User: The target is a host attachment protein from an unclassified Marinobacter.

Target sequence: MNKWVLVADSSRARVFQMPQPRGDLEELTTMVNPAARLKEHDLVSDSPGAHGDGAMAGRHRMPQKNTARSIANREFAREIAQWLRQAHNENRFDALVIVAAPHFLGELRPELDEQVRQMVTEEMSLDITRASPSEIAATLARHQ

Starting minibinder: MKLVAEIDLNNLSDEDWDILADFAAKHDAKFIVEYDKDNAEALIFEKKDGSKVVATVYKDGKSVLSGEDALIGIKNGTLYLFED

A model of the two together, with the target as the first chain:
Amino acid sequence: MNKWVLVADSSRARVFQMPQPRGDLEELTTMVNPAARLKEHDLVSDSPGAHGDGAMAGRHRMPQKNTARSIANREFAREIAQWLRQAHNENRFDALVIVAAPHFLGELRPELDEQVRQMVTEEMSLDITRASPSEIAATLARHQ
Amino acid sequence: MKLVAEIDLNNLSDEDWDILADFAAKHDAKFIVEYDKDNAEALIFEKKDGSKVVATVYKDGKSVLSGEDALIGIKNGTLYLFED
């Protein structure tokens, strides 16, 4: 059984292999959201030819669910989901634990395809992406 | 162009990940790192147009850059990031 742990927030996604039944997490991959550290103005002005400025006069609609940051985070979630689908198609894991910061878990869950979703054994809404592998392992042990 | 970062691919720190995230954000690109146990094996810089630059660090200490980008260089396992 290859059990993987995804630990993610809107800035990074870290993938670990969890040894069975216990042991230290082994980090396999890190993906980075390119938009995670941009300020709002940087997100809407990505090139001289891009025109979202006049229509986005700052107060076009409130509350706006589709802000440039929200769109960028959703795109990152979609890339994580695609990467997991590829890994599942290659038979690299058959069980998945998802640990994600609360708002990002909501962005990520809809993007997972059904085949990957069926491999998910546990989801945790925790913001621990910057934690050490040993701290992550300890957190997982407390929630099992 | 000016040098903005030197990152030792043999020993990536959390601060190095922040630098990579900032660089990716500024260039509308992404970084993916595939590990070989104790060291980064391959850092993949993928631009929005789908072009890729891959910096590979081998266990014998060699490093190779495949693909072209004026903003990225590698020498002796160190990744060099530039800005205009």

Advisor: All structures and binding outcomes here are computed predictions, not laboratory measurements.

User: What happens when the binder has serine in place of both Ala21 and Ala29?

Advisor: It is predicted to bind worse, so the starting design remains the baseline. These positions lie in the first helix and second strand, respectively. Neither design docks reliably, so contacts cannot explain the drop.

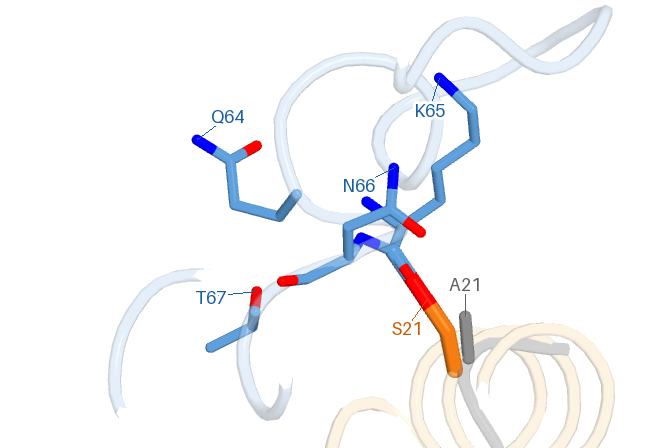
Serine (orange) in place of Ala21 (gray) near target Gln64 to Thr67 (blue), with the old binder overlaid on the new pose. Dashes in these pictures mark polar contacts in a single prediction; the description keeps to bonds found in a majority of the models.

User: And phenylalanine in place of Trp17, with asparagine in place of Asp36?

Advisor: This mutant is predicted to bind far better and becomes the baseline. The binder now has a defined pose, with Phe17 in its first helix resting against target Arg12, Thr30 and Val32. Binder Asn36 makes no lasting contact, so the smaller ring's fit is the likelier cause, though neither mutation is tested alone.

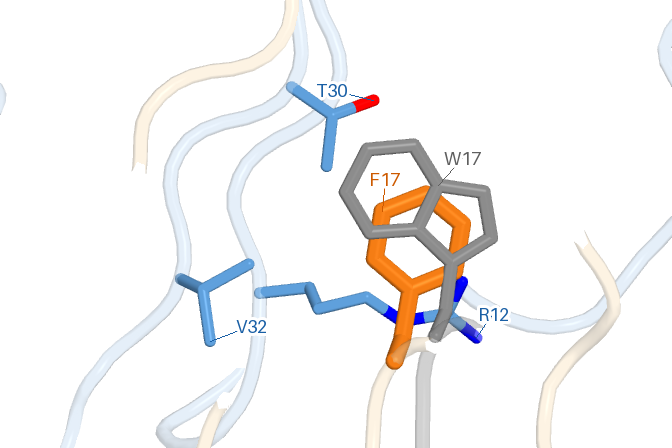
Phenylalanine in place of Trp17, beside target Arg12, Thr30 and Val32.

User: What about asparagine in place of Asp14 and glycine in place of Ala29?

Advisor: Predicted binding is far better, and both carry forward. Binder Asp14 forms salt bridges with target Arg12 and Arg130; the neutral asparagine instead hydrogen-bonds to Arg12 and the backbone of Arg130, while lying against the latter. Unlike aspartate, its amide can donate hydrogen bonds, which may explain the gain. Binder position 29 only grazes target Pro34 either way, but nearby binder Phe31 gains packing against target Val32.

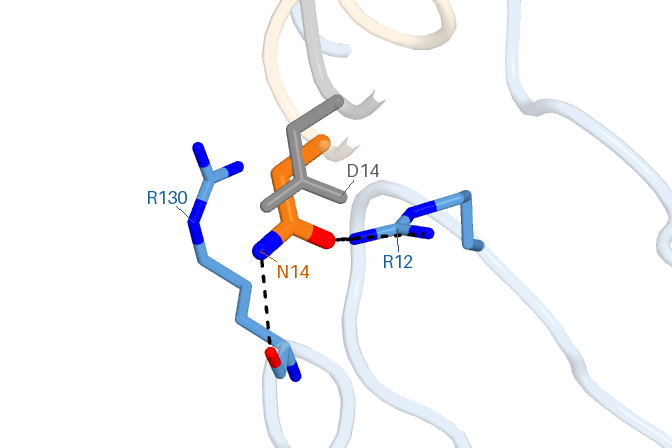
Asparagine in place of Asp14, with target Arg12 and Arg130.

User: Tryptophan in place of Phe17, glutamine in place of Glu34, phenylalanine in place of Lys37 and glutamate in place of Asp38?

Advisor: That mutant is predicted to bind far worse. Tryptophan reaches the same target residues as phenylalanine, but binder Phe31 loses its packing on target Val32, perhaps displaced by the extra bulk. Binder position 34 stays marginal, and loop positions 37 and 38 lose their faint contacts.

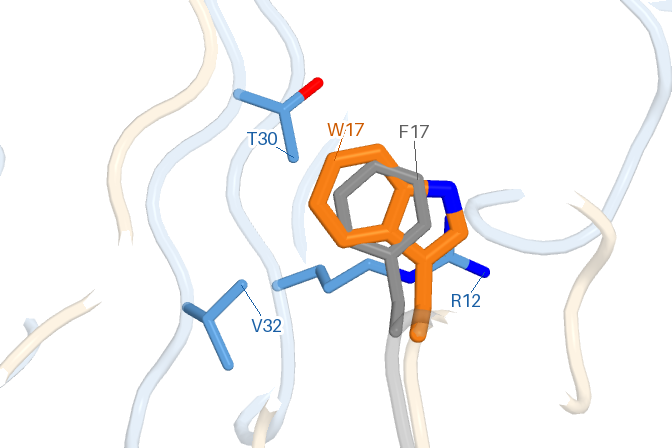
Tryptophan in place of Phe17, against target Arg12, Thr30 and Val32.

User: How about leucine in place of Asn14 and lysine in place of Ala25?

Advisor: Binding is predicted to be far worse. Leucine's side chain cannot hydrogen-bond and only brushes target Arg12 and Arg130. Further along the helix, lysine keeps alanine's contact with target Pro34 but loses target Leu38. Either loss could matter.

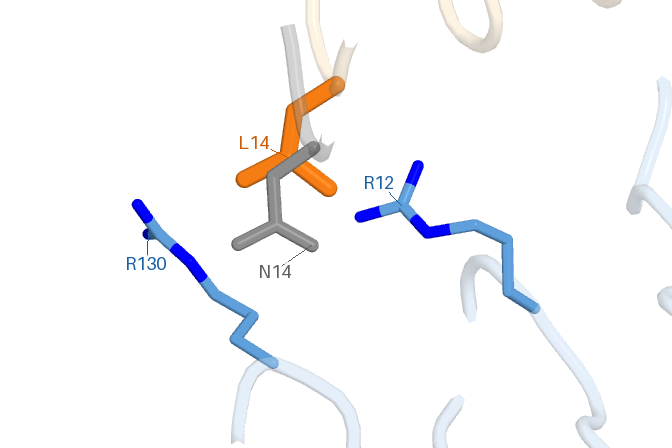
Leucine in place of Asn14, near target Arg12 and Arg130.

User: Lysine in place of Asp22, glutamate in place of Lys30, tryptophan in place of Tyr35 and phenylalanine in place of Lys37?

Advisor: This one is predicted to bind far worse, with no reliable pose. In the baseline, binder Asp22 pairs with target Arg37 and binder Lys30 with target Glu79, while binder Tyr35 lies across target Glu27, Leu28 and Thr29. Reversed charges or a larger ring could be responsible.

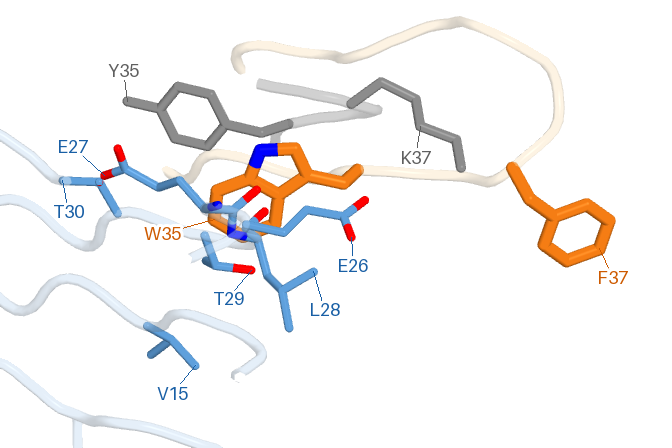
Tryptophan in place of Tyr35 and phenylalanine in place of Lys37, overlaid on the baseline pose near target Glu26 to Thr30.

User: What do asparagine in place of Phe31 and glutamine in place of Glu34 do?

Advisor: Predicted binding is about the same, so the baseline stands. Binder Phe31, Val33 and Tyr35 normally make backbone hydrogen bonds to target Val32, Thr30 and Leu28, pairing two strands. Those bonds disappear, but binder Ile32 and Gln34 now bond to target Val32 and Thr30. The shifted pairing seems to compensate.

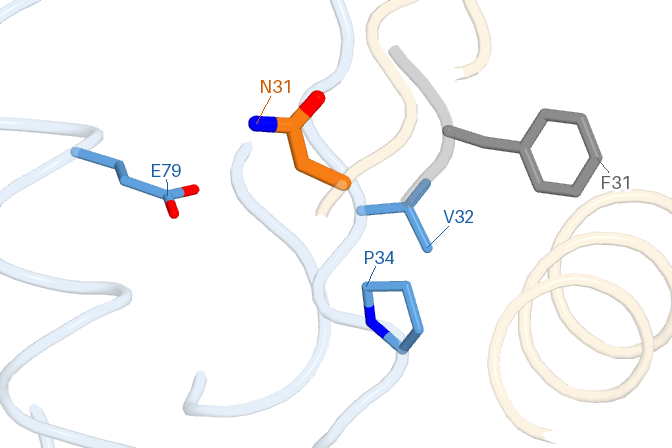
Asparagine in place of Phe31 near target Val32, Pro34 and Glu79, with the old binder overlaid on the new pose.

User: Serine in place of Glu15, proline in place of Ala24, alanine in place of Gly29 and glutamine in place of Glu34?

Advisor: The prediction is far worse binding, without a dependable pose. Of the replaced residues, only binder Ala24 has substantial contact, against target Pro34. Proline there may distort the helix, although its effect is not isolated.

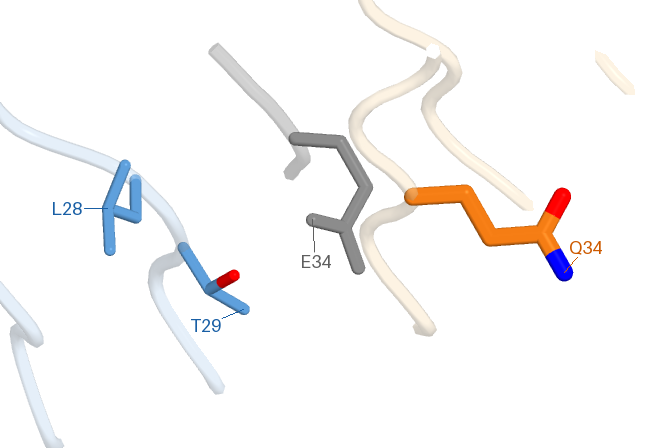
Glutamine in place of Glu34, overlaid on the baseline pose beside target Leu28 and Thr29.

User: And leucine in place of Phe17, with phenylalanine in place of Tyr35?

Advisor: The mutant is predicted to bind worse. Binder Phe35 keeps tyrosine's contacts. Leucine still meets target Arg12 and Thr30, but neither it nor binder Phe31 packs against target Val32, suggesting that a ring covers this patch better.

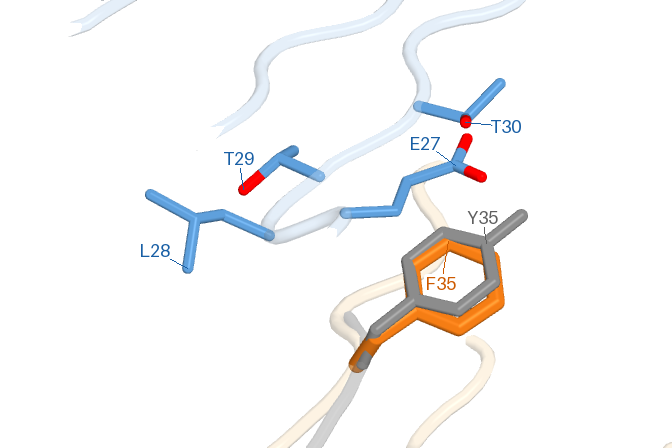
Phenylalanine in place of Tyr35, along target Glu27 to Thr30.

User: What about glutamate in place of Phe17 and asparagine in place of Lys30?

Advisor: Far worse binding is predicted, and the pose becomes uncertain. Glutamate puts a charge where the ring covers a partly nonpolar patch, and asparagine cannot form lysine's salt bridge to target Glu79. Both plausibly hurt.

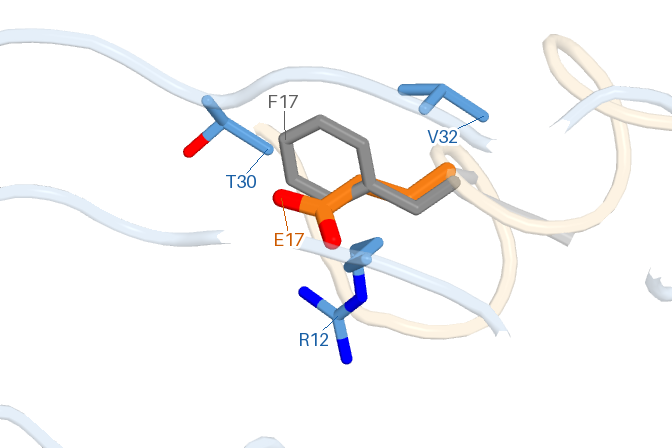
Glutamate in place of Phe17, overlaid on the baseline pose at target Arg12, Thr30 and Val32.

User: Glycine in place of Ala24, aspartate in place of Glu34, lysine in place of Asn39 and threonine in place of Glu41?

Advisor: This mutant is predicted to bind better and becomes the baseline. Where binder Glu34 only skims the target strand, the shorter aspartate hydrogen-bonds to target Thr29, a plausible source of the gain. Binder Lys30 and Lys37 also settle against target Pro34 and Glu26, respectively. The glycine has less contact with that proline than alanine does, and binder positions 39 and 41, in the third strand, make no consistent contact.

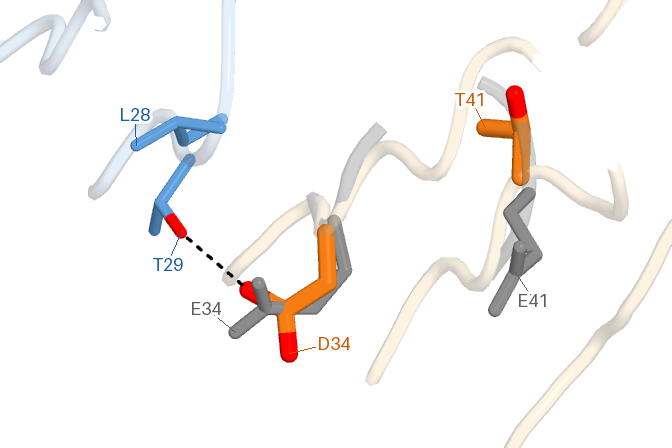
Aspartate in place of Glu34 and threonine in place of Glu41, with target Leu28 and Thr29.

User: How does tyrosine in place of Phe17 fare, with arginine in place of Lys47?

Advisor: Predicted binding is essentially unchanged, and neither is kept. Tyrosine covers the same target residues as phenylalanine, so its hydroxyl appears tolerated. Binder position 47 stays out of the interface.

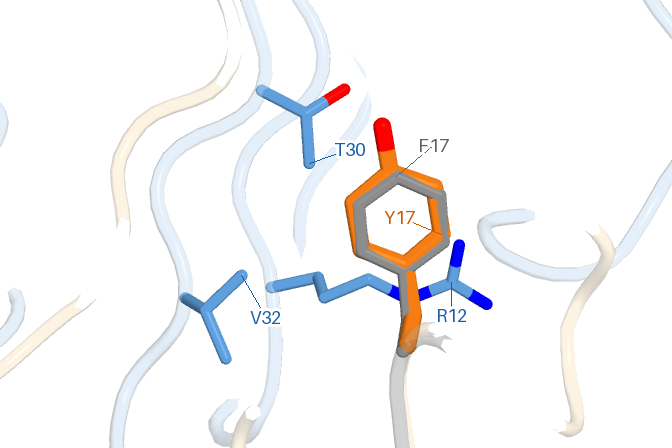
Tyrosine in place of Phe17, beside target Arg12, Thr30 and Val32.

User: Serine in place of both Asn14 and Ala21, threonine in place of Val33 and glutamate in place of Asp34?

Advisor: That combination is predicted to bind far worse. Binder Ser14 still bonds to target Arg12 but loses target Arg130, and binder Glu34 loses the hydrogen bond to target Thr29. Binder Ser21 trades packing on target Arg37 for a bond to the backbone of target Asn33, while binder Thr33 preserves strand pairing. The lost hydrogen bonds probably contribute.

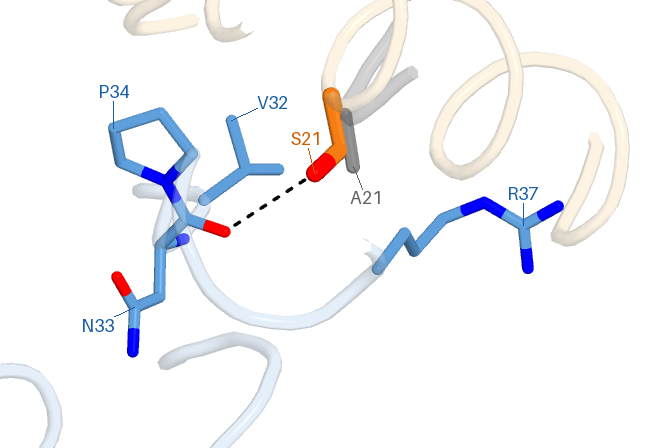
Serine in place of Ala21, near target Val32, Asn33, Pro34 and Arg37.

User: And lysine in place of Asp22, with alanine in place of Val33?

Advisor: The mutant is predicted to bind about equally well, so the baseline stays. Lysine loses the salt bridge to target Arg37 but still leans on it, suggesting that this charge pair is dispensable. Alanine keeps the backbone bond to target Thr30.

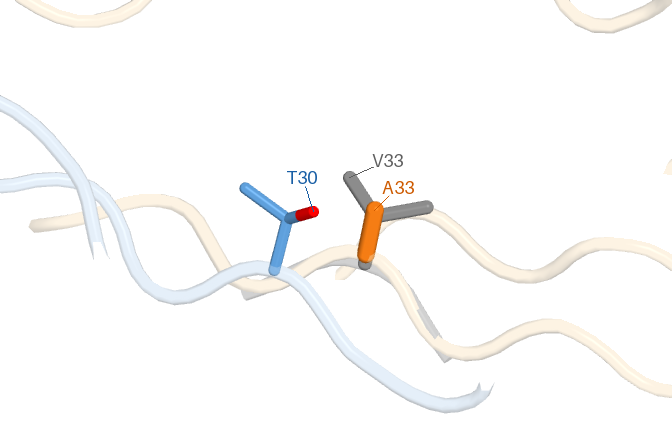
Alanine in place of Val33, beside target Thr30.

User: What about methionine in place of Gly24 and lysine in place of Tyr35?

Advisor: Predicted binding is far worse. Methionine adds contact with target Pro34, but lysine keeps only the backbone bond to target Leu28, losing the ring's packing across target Glu27 to Thr29. Binder Phe31 also loses its backbone bond to target Val32. A flexible chain may be a poor substitute for a flat ring here.

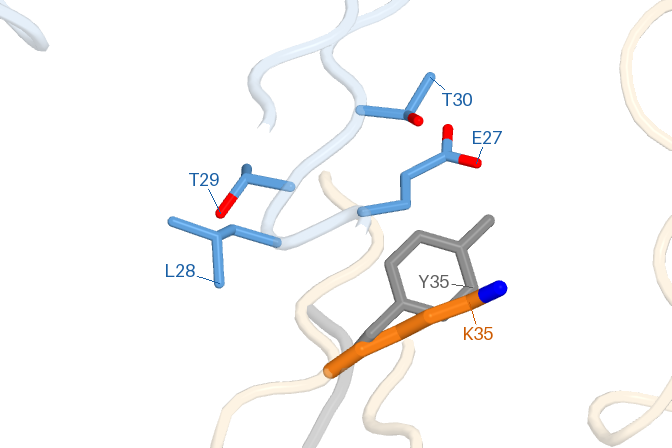
Lysine in place of Tyr35, along target Glu27 to Thr30.

User: Alanine in place of Glu15, glutamate in place of Asp18, asparagine in place of Asp22 and tryptophan in place of Phe31?

Advisor: It is predicted to bind worse. Binder Glu18 keeps the salt bridge to target Arg130 and adds one to target Arg37, which binder Asn22 now hardly reaches. Alanine drops a faint contact, and tryptophan retains phenylalanine's hold on target Val32. Binder Asp34 loses its bond to target Thr29, but these mixed changes offer no clear cause.

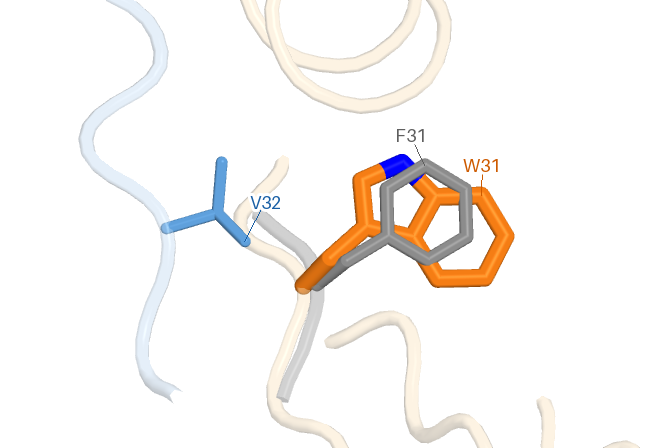
Tryptophan in place of Phe31, against target Val32.

User: Tryptophan in place of Asn14 and aspartate in place of Lys37?

Advisor: This pair is predicted to bind far worse. Tryptophan lies against target Arg12, Thr129 and Arg130, yet lacks asparagine's bond to the Arg130 backbone. In the binder's loop, aspartate replaces lysine's contact with a negative charge beside target Glu26, probably causing repulsion.

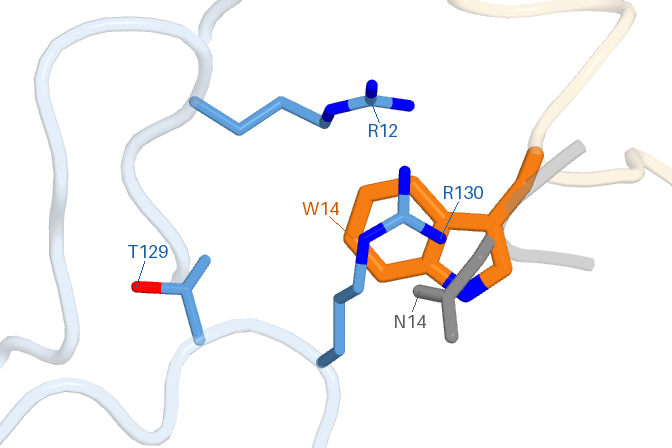
Tryptophan in place of Asn14, with target Arg12, Thr129 and Arg130.

User: Which design comes out best?

Advisor: The current baseline, which is predicted to bind far better than the start, with a confidently modelled interface. Its new residues are Asn14, Phe17, Gly24, Gly29, Asp34, Asn36, Lys39 and Thr41.

Its sequence: MKLVAEIDLNNLSNEDFDILADFGAKHDGKFIVDYNKDKATALIFEKKDGSKVVATVYKDGKSVLSGEDALIGIKNGTLYLFED

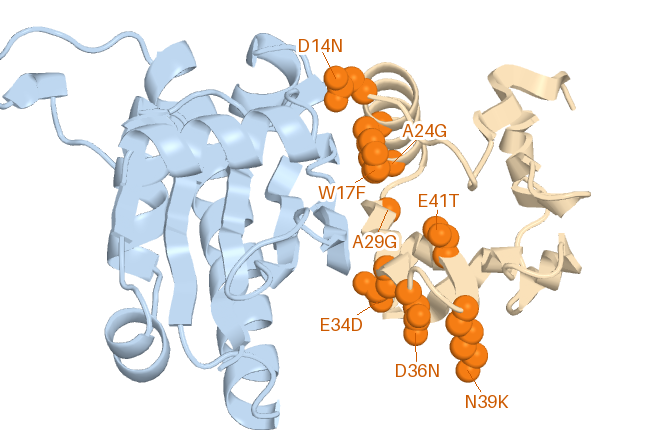
The final complex, with the target pale blue, the binder pale orange and mutated side chains as orange spheres.

User: So what does this target want from a binder?

Advisor: The predictions favor a strand paired with target Leu28 to Val32, alongside a helix reaching target Arg12 and Arg130. Since mutations come in groups, individual preferences are inferred.

On the binder's helix, they favor asparagine at 14 to hydrogen-bond with both arginines, and phenylalanine or tyrosine at 17 to cover target Arg12, Thr30 and Val32. On its strand and loop, they favor aspartate at 34 for target Thr29, tyrosine at 35 for broad packing, and lysines at 30 and 37 facing target Glu79 and Glu26. Binder positions 22, 31 and 33 tolerate some change.

They disfavor hydrophobic residues or serine at binder position 14; tryptophan, leucine or glutamate at 17; proline within the helix; lysine at 35; and acidic side chains facing the target's glutamates.